# Fitting a minibinder to a bacterial helix-turn-helix protein

A phenylalanine stands out from one helix of the target, a bacterial helix-turn-helix protein, in a site that also includes a tyrosine, a proline and several charged side chains. Facing it are helices 3 and 4 of a 91-residue minibinder.

Target sequence: MHNLSADERKALIAQIDEALASNTMSIGEAIKKIRTELYGMNQNDYAKFINVSDKTLRDVEKGNTDARLSIINKLLAPGSFQVSARVVKRVI

Starting binder: SEVLKLIEEAIKEVEKMKTEKEKRKAKRKIKKIIRKTEKLHDELVKSGKAEKKVLFALGVLLDALLAAYDDNREESLFTLKKLKEIVEKMQ

Co-folded model of the target and the binder:
């Protein structure tokens, strides 16, 4: 399960990337998917690894916080993601 | 630590990836670092004594190296530097 092949890891990251780009997955949901599916870690272990509190991780995953960008980027970094912005679809 | 040395070696090689010639040269060394990382992971798993966070750090390192190999230099370097900070605090 957490011993994914290199191809499976790439596919999972691509899936998350596409879902974030199309707004079908929140950043919190992406962090949860990285934590559980890519790395197979519970929240306590992941929070200790990243050096954030358990509460911070829980709140970010649920979308119940206005966490600093530095914290969000820390939580995303193991999947090689960072926060970016894009224009909302323009009307021509 | 052995994990930290691999991370630092990875950062050094990814930072060199600027021109197409430098990318090709760095990718050969990155492939070697990937093999060392996989070997260390296998040894630690076989020992049965490795902490989960060490195995996790090796997984993150592998993902960052694969990102660099796929020409995602900036993403790789970002992750490697954050991983270095994380691993340094484990000591």
């Amino acid at each position: 399960m957490h011993n994914l092949s290199a191809d499976e890891r790439k596919a999972l990251i691509a899936q998350i990337d596409e879902a974030l780009a199309s707004n079908t997955m929140s950043i919190g949901e992406a962090i949860k998917k990285i934590r559980t599916e890519l790395y197979g870690m519970n929240q306590n272990d992941y929070a200790k690894f990243i050096n954030v509190s358990d509460k911070t991780l829980r709140d970010v995953e649920k979308g119940n916080t206005d966490a600093r960008l530095s914290i969000i980027n820390k939580l995303l970094a193991p999947g090689s993601f960072q926060v970016s912005a894009r224009v909302v679809k323009r009307v021509i | 630590s052995e994990v930290l040395k691999l991370i630092e070696e990875a950062i050094k090689e990814v930072e060199k990836m600027k021109t197409e010639k430098e990318k090709r040269k760095a990718k050969r060394k990155i492939k070697k670092i990937i093999r060392k990382t996989e070997k260390l992971h296998d040894e630690l798993v076989k020992s049965g004594k490795a902490e989960k966070k060490v195995l996790f750090a090796l997984g993150v390192l592998l993902d960052a190296l694969l990102a660099a190999y796929d020409d995602n230099r900036e993403e790789s370097l970002f992750t490697l530097k954050k991983l270095k900070e994380i691993v340094e605090k484990m000591q």

All structures and binding changes here come from computer prediction, with nothing measured. Every replacement is in the binder, and each mutant is built from and compared with the incumbent, the best design so far.

## L62→K and T79→E

Binder L62, in helix 3, has no steady target contact, while T79, in helix 4, hydrogen-bonds to the backbone of target A77. Is this pair of replacements likely to strengthen binding?

Result: No, it probably weakens it, and the mutant has no reliably modelled position on the target. Glutamate cannot donate threonine's hydrogen bond, and lysine may disturb the binder's own packing, but either could be responsible.

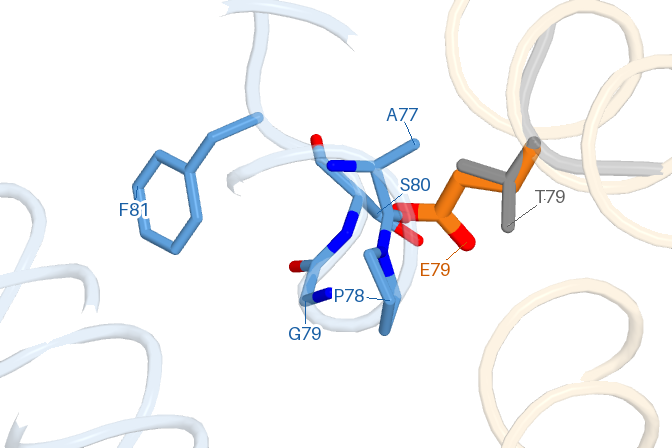
T79→E overlaid on the earlier pose near target A77, P78 and S80, with the old side chain gray, the new one orange and target residues blue. Throughout, dashed lines are the polar contacts of just the one model drawn; only those that persist from model to model count as bonds in the text.

## G59→A

Binder G59, in helix 3, only grazes target R9 and Y39. Is alanine predicted to harm or help the complex?

Result: Help, and this mutant becomes the incumbent. A59 rests against target M1 and Y39, although binder F56 loses contact with target Y39 and Y46, and binder T79 loses its hydrogen bond. The methyl group probably fills a small gap and steadies the helix.

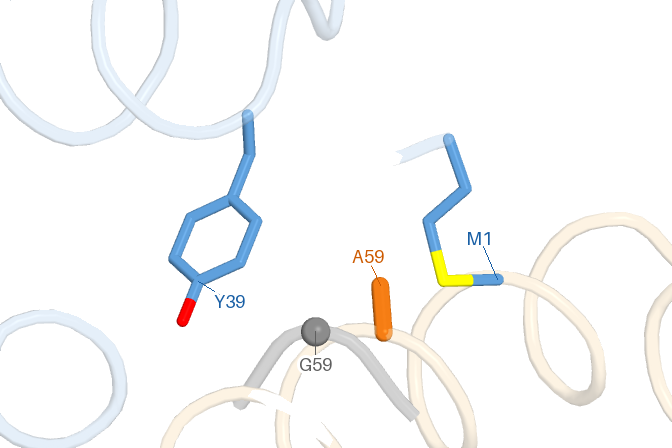
G59→A with target M1 and Y39.

## A59→Y

Binder A59 now touches target M1 and Y39. Which predicted label fits tyrosine here: beneficial, detrimental or neutral?

Result: Detrimental. Y59 keeps M1 but loses Y39, and a new salt bridge from binder E75 to target R9 does not compensate. The ring seems too large for the space.

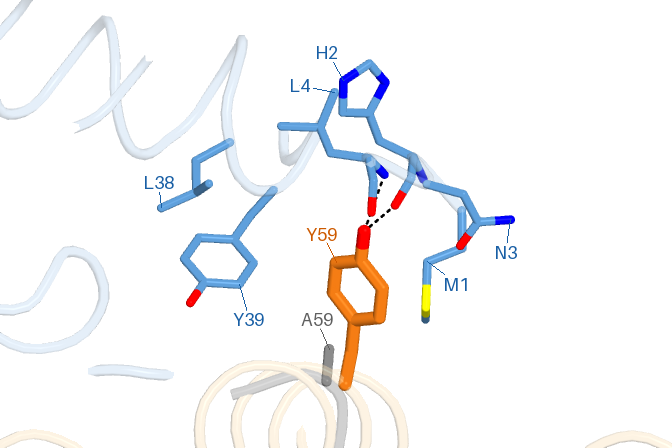
A59→Y with target M1, L38 and Y39.

## L58→I

Binder L58, in helix 3, brushes target M1. True or false: the isoleucine mutant is expected to outperform the incumbent.

Result: False, the two roughly tie, and L58 stays. I58 makes no lasting target contact, while binder D63 settles against target Y39. Exchanging similar side chains at the margin apparently matters little.

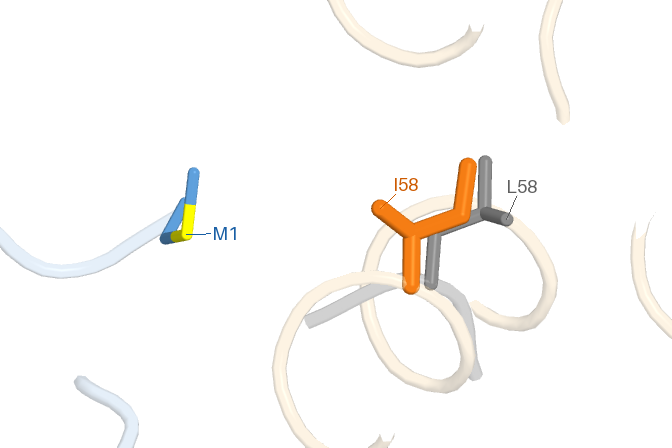
L58→I with target M1.

## F56→V

Binder F56, in helix 3, lies against target M41, D45 and F49. Is valine likely to strengthen binding?

Result: No, it is probably neutral, so F56 remains. V56 gives up D45 but still reaches M41 and F49, suggesting that nonpolar contact matters more here than the ring itself.

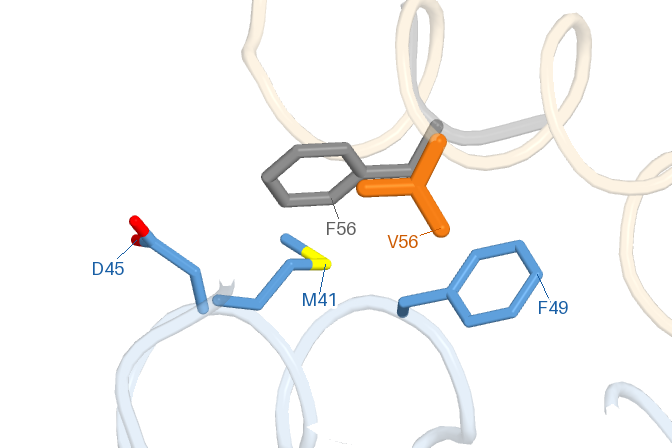
F56→V with target M41, D45 and F49.

## V60→D

Binder V60, in helix 3, nestles among target Y39, F49 and P78. Would aspartate be harmful or helpful in the modelled complex?

Result: Very harmful, leaving no dependable prediction of how the chains meet. Burying a charge among these rings would strip away its water without supplying an opposite charge.

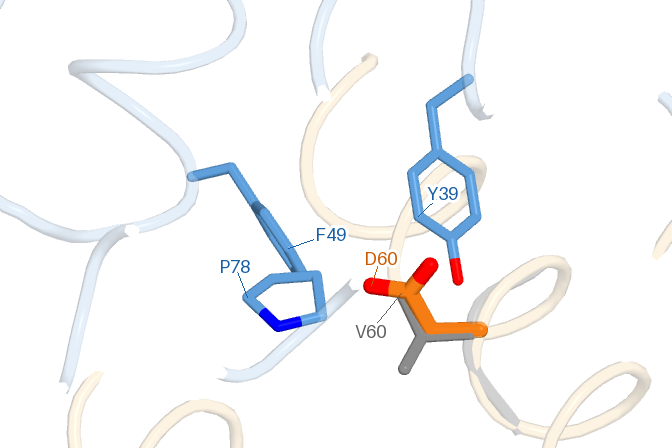
V60→D overlaid on the earlier pose, with target Y39, F49 and P78.

## E75→R

Binder E75, in helix 4, touches target S80. Is reversing its charge predicted to be beneficial, detrimental or neutral?

Result: Beneficial, and R75 is carried forward. It also touches S80, and binder D63 gains contact with target Y39. No new salt bridge appears, so the contacts leave the gain largely unexplained.

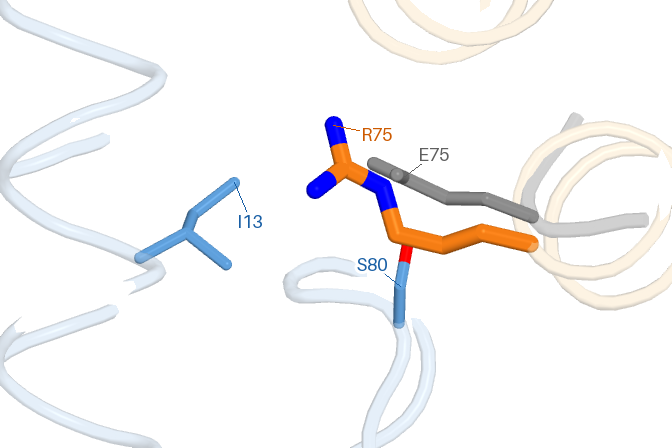
E75→R with target I13 and S80.

## F78→V

Binder F78, in helix 4, covers target loop residues S80, F81 and Q82. True or false: the valine mutant is predicted to beat the incumbent.

Result: False, it underperforms. V78 retains only Q82, though binder K53 gains contact with target F49. Valine is probably too short to span the loop.

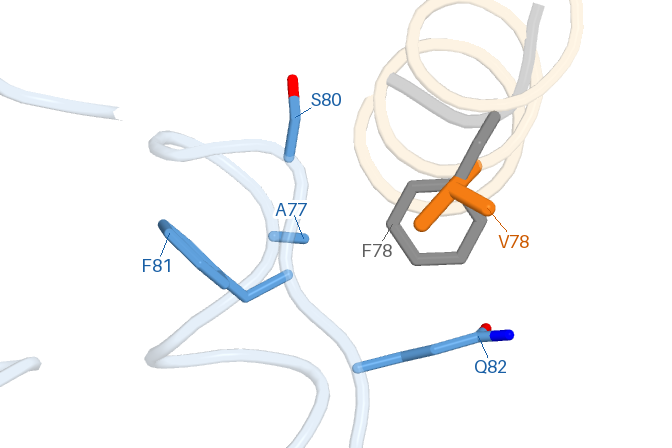
F78→V with target A77, S80, F81 and Q82.

## K53→M

Binder K53, in helix 3, just reaches target F49. Is methionine likely to strengthen binding?

Result: No, it is probably neutral, and the incumbent keeps K53. M53 lies along target D45, K48 and F49, and binder K52 presses closer to target D45. More contact does not guarantee a better prediction.

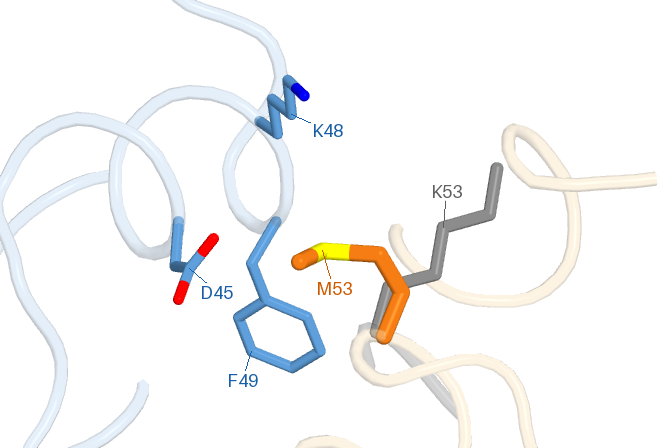
K53→M with target D45, K48 and F49.

## V60→L

Binder V60 still sits among target Y39, F49 and P78. Is leucine expected to harm or help?

Result: Harm, by a wide margin. L60 keeps F49 and P78 but loses Y39. Since leucine is also nonpolar, the hollow seems to select for size and shape as well as chemistry.

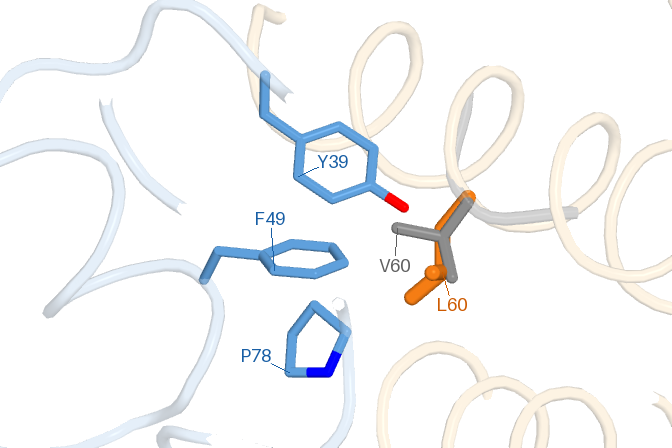
V60→L with target Y39, F49 and P78.

## A59→N

In the current incumbent, binder A59 touches target Y39. Choose a predicted label for asparagine: beneficial, detrimental or neutral.

Result: Detrimental. N59 still meets Y39, so contacts alone do not explain the loss. Together with glycine and tyrosine, it suggests a spot suited to a methyl group and little more.

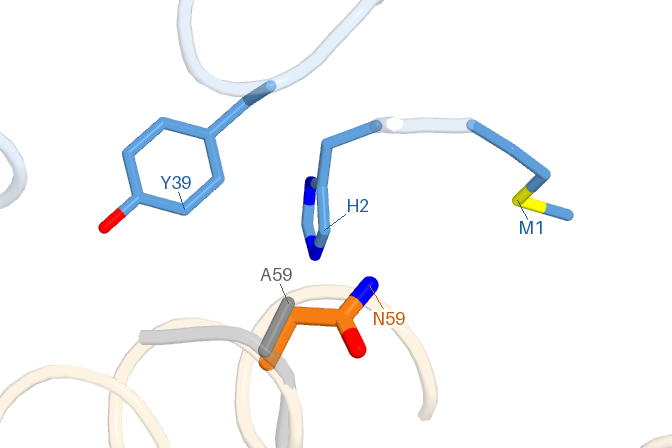
A59→N with target M1, H2 and Y39.

## D63→N

Binder D63, in helix 3, forms a salt bridge with target R9 and both touches and hydrogen-bonds to target Y39. True or false: the asparagine mutant should outperform the incumbent in prediction.

Result: True, and it takes over. N63 gives up the salt bridge, keeps the hydrogen bond to Y39 and adds one to the backbone of target P78. An amide can donate to a backbone carbonyl, as a carboxylate cannot, and may be easier to bury.

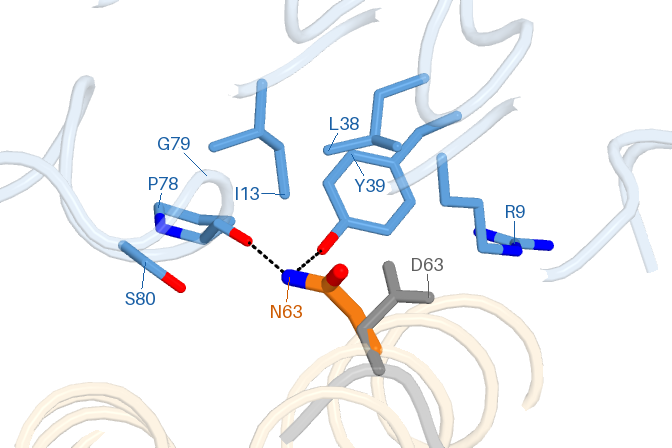
D63→N with target R9, Y39 and P78.

## K52→Y

Binder K52, in helix 3, makes a salt bridge with target D45. Is tyrosine likely to strengthen binding?

Result: No, it probably weakens it greatly. Y52 leans on target M41 and D45 without pairing charges. Despite gains elsewhere, including a salt bridge from binder R75 to target D17, binder V60 and M90 both leave target F49. Losing the lysine may let the binder shift.

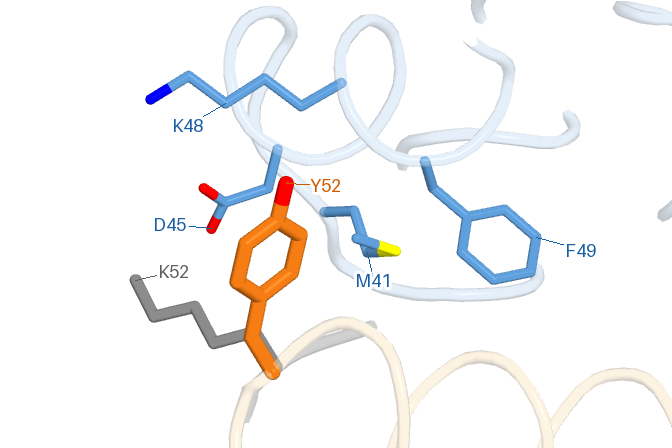
K52→Y with target M41, D45, K48 and F49.

## F78→V with N63 present

Binder F78 now contacts target A77 as well as S80, F81 and Q82. In this setting, is valine predicted to be harmful or helpful?

Result: Harmful again. V78 only skims A77, F81 and Q82. Binder R75 and T79 gain hydrogen bonds, but binder H41 loses one to target M1. The broad ring again appears hard to replace.

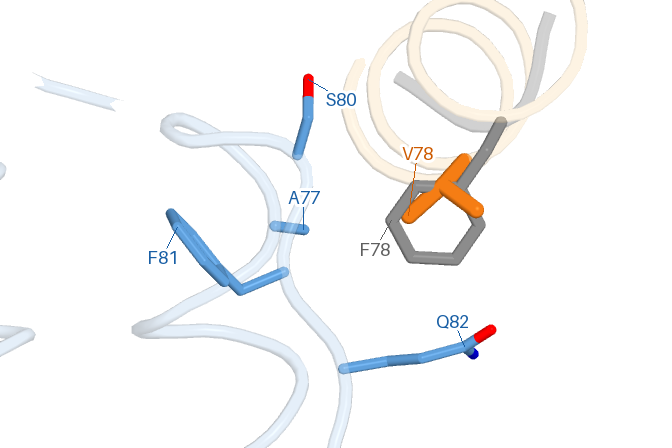
F78→V with target A77, S80, F81 and Q82.

## D42→S and K53→M

Binder D42, in helix 2, has no persistent target contact, and K53 grazes target F49. Is the pair computed to be beneficial, detrimental or neutral?

Result: Beneficial, and both enter the incumbent. S42 makes no steady contact either, while M53 lies along target D45, K48 and F49. Methionine alone was neutral in an earlier design, so the gain could reflect serine, the combination or the changed background.

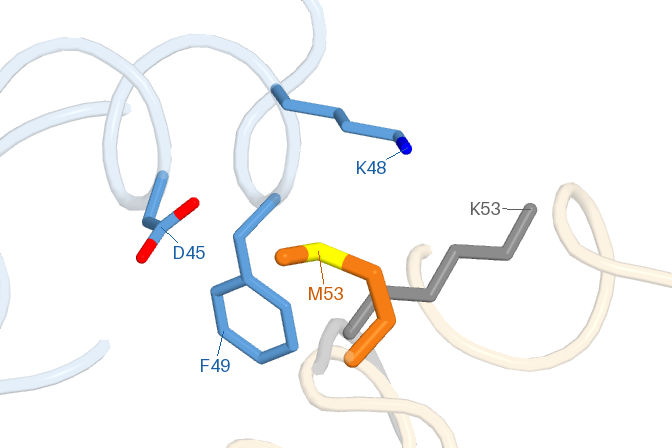
K53→M with target D45, K48 and F49.

## L66→R

Binder L66, in helix 3, rests on target A6. True or false: the arginine mutant is expected to outperform the incumbent.

Result: False, it falls far behind. R66 lies against target R9, bringing positive charges together, and binder F78 loses target S80. Repulsion and the loss of a nonpolar contact probably outweigh gains elsewhere.

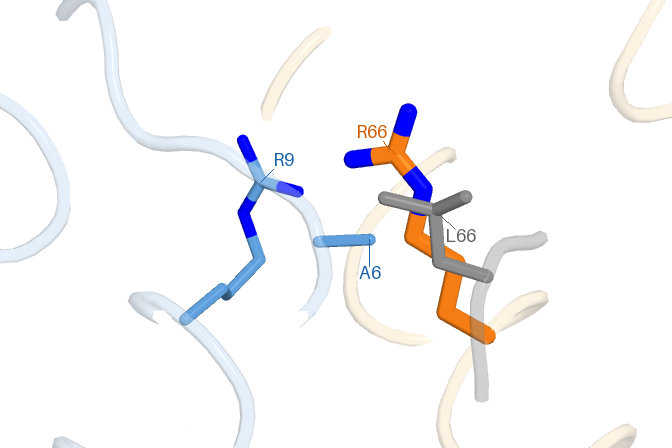
L66→R with target A6 and R9.

## L66→P

Starting again from binder L66 against target A6, is proline likely to strengthen binding?

Result: No, it probably weakens it severely. P66 has no stable target contact. New hydrogen bonds form to target S80, but binder H41 and L62 let go of target M1. Proline lacks a backbone NH and may distort helix 3, and like arginine it forfeits the A6 contact.

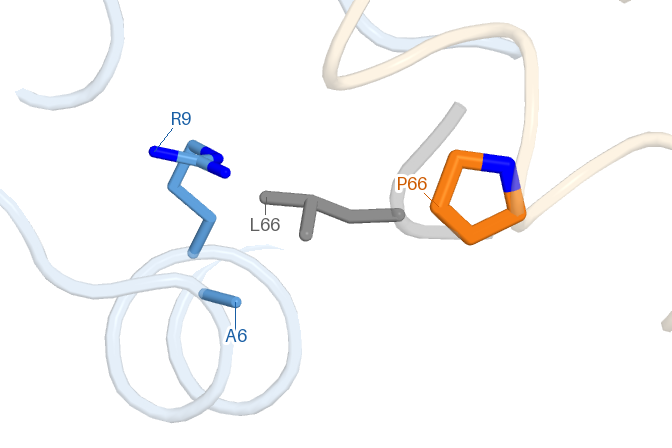
L66→P with target A6 and R9.

## I86→N

Binder I86, in helix 4, sits against target F49. Is asparagine predicted to harm or help?

Result: Harm, and substantially. N86 only brushes target F49 and I50, even though binder L83 gains contact with F49. A polar amide is probably poor cover for this hydrophobic patch.

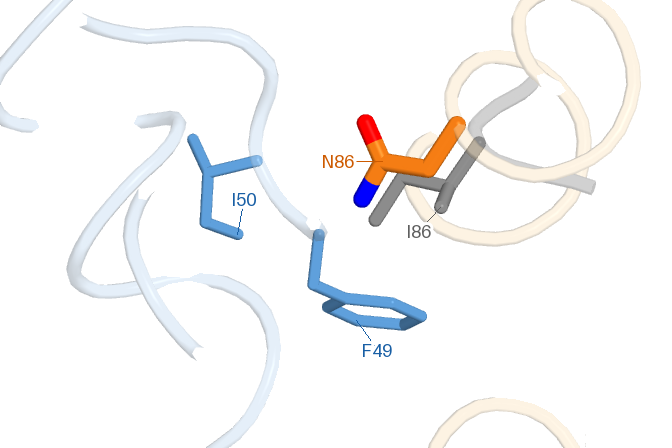
I86→N with target F49 and I50.

## V60→I and F78→Y

Binder V60 meets target Y39, F49 and P78, while F78 spans target A77, S80, F81 and Q82. Which predicted label fits the pair: beneficial, detrimental or neutral?

Result: Strongly detrimental. I60 keeps valine's partners, whereas Y78 loses S80 and F81. Crowding at 60 or an awkward hydroxyl at 78 could be responsible, but neither replacement is tested alone.

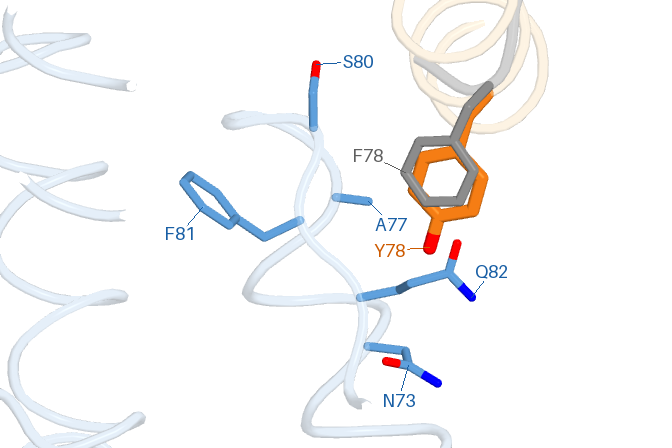
F78→Y with target A77, S80, F81 and Q82.

## The overall best design

The best design carries D42→S, K53→M, G59→A, D63→N and E75→R. It is predicted to bind far better than the start, with a confidently modelled interface in which N63 hydrogen-bonds to target R9 and Y39.

Final binder: SEVLKLIEEAIKEVEKMKTEKEKRKAKRKIKKIIRKTEKLHSELVKSGKAEKMVLFALAVLLNALLAAYDDNRERSLFTLKKLKEIVEKMQ

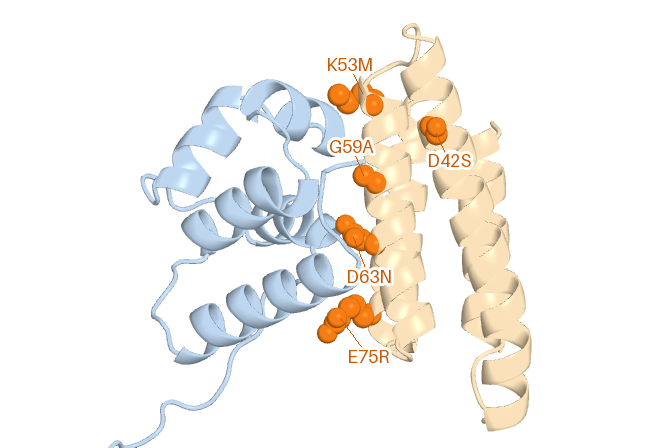
The whole final complex, with the target pale blue, the binder pale orange and side chains that differ from the start as orange spheres.

## What this target wants

The predictions favor close nonpolar packing around target F49, Y39 and P78: valine at binder position 60, alanine at 59 and a hydrophobic side chain such as isoleucine at 86. Position 56 accepts phenylalanine or valine. Farther out, they favor phenylalanine at 78 across the target's S80–Q82 loop and leucine at 66 against target A6.

Among polar residues, they favor lysine at 52 opposite target D45 and a neutral amide at 63 beside target Y39. Arginine at 75 is also preferred, for less clear reasons, and the benefit of S42 and M53 appears only in the mutant carrying both.

They disfavor charge or extra bulk at 60, tyrosine or asparagine at 59, valine at 78, tyrosine at 52, asparagine at 86, and, at 66, either proline or a positive charge next to target R9.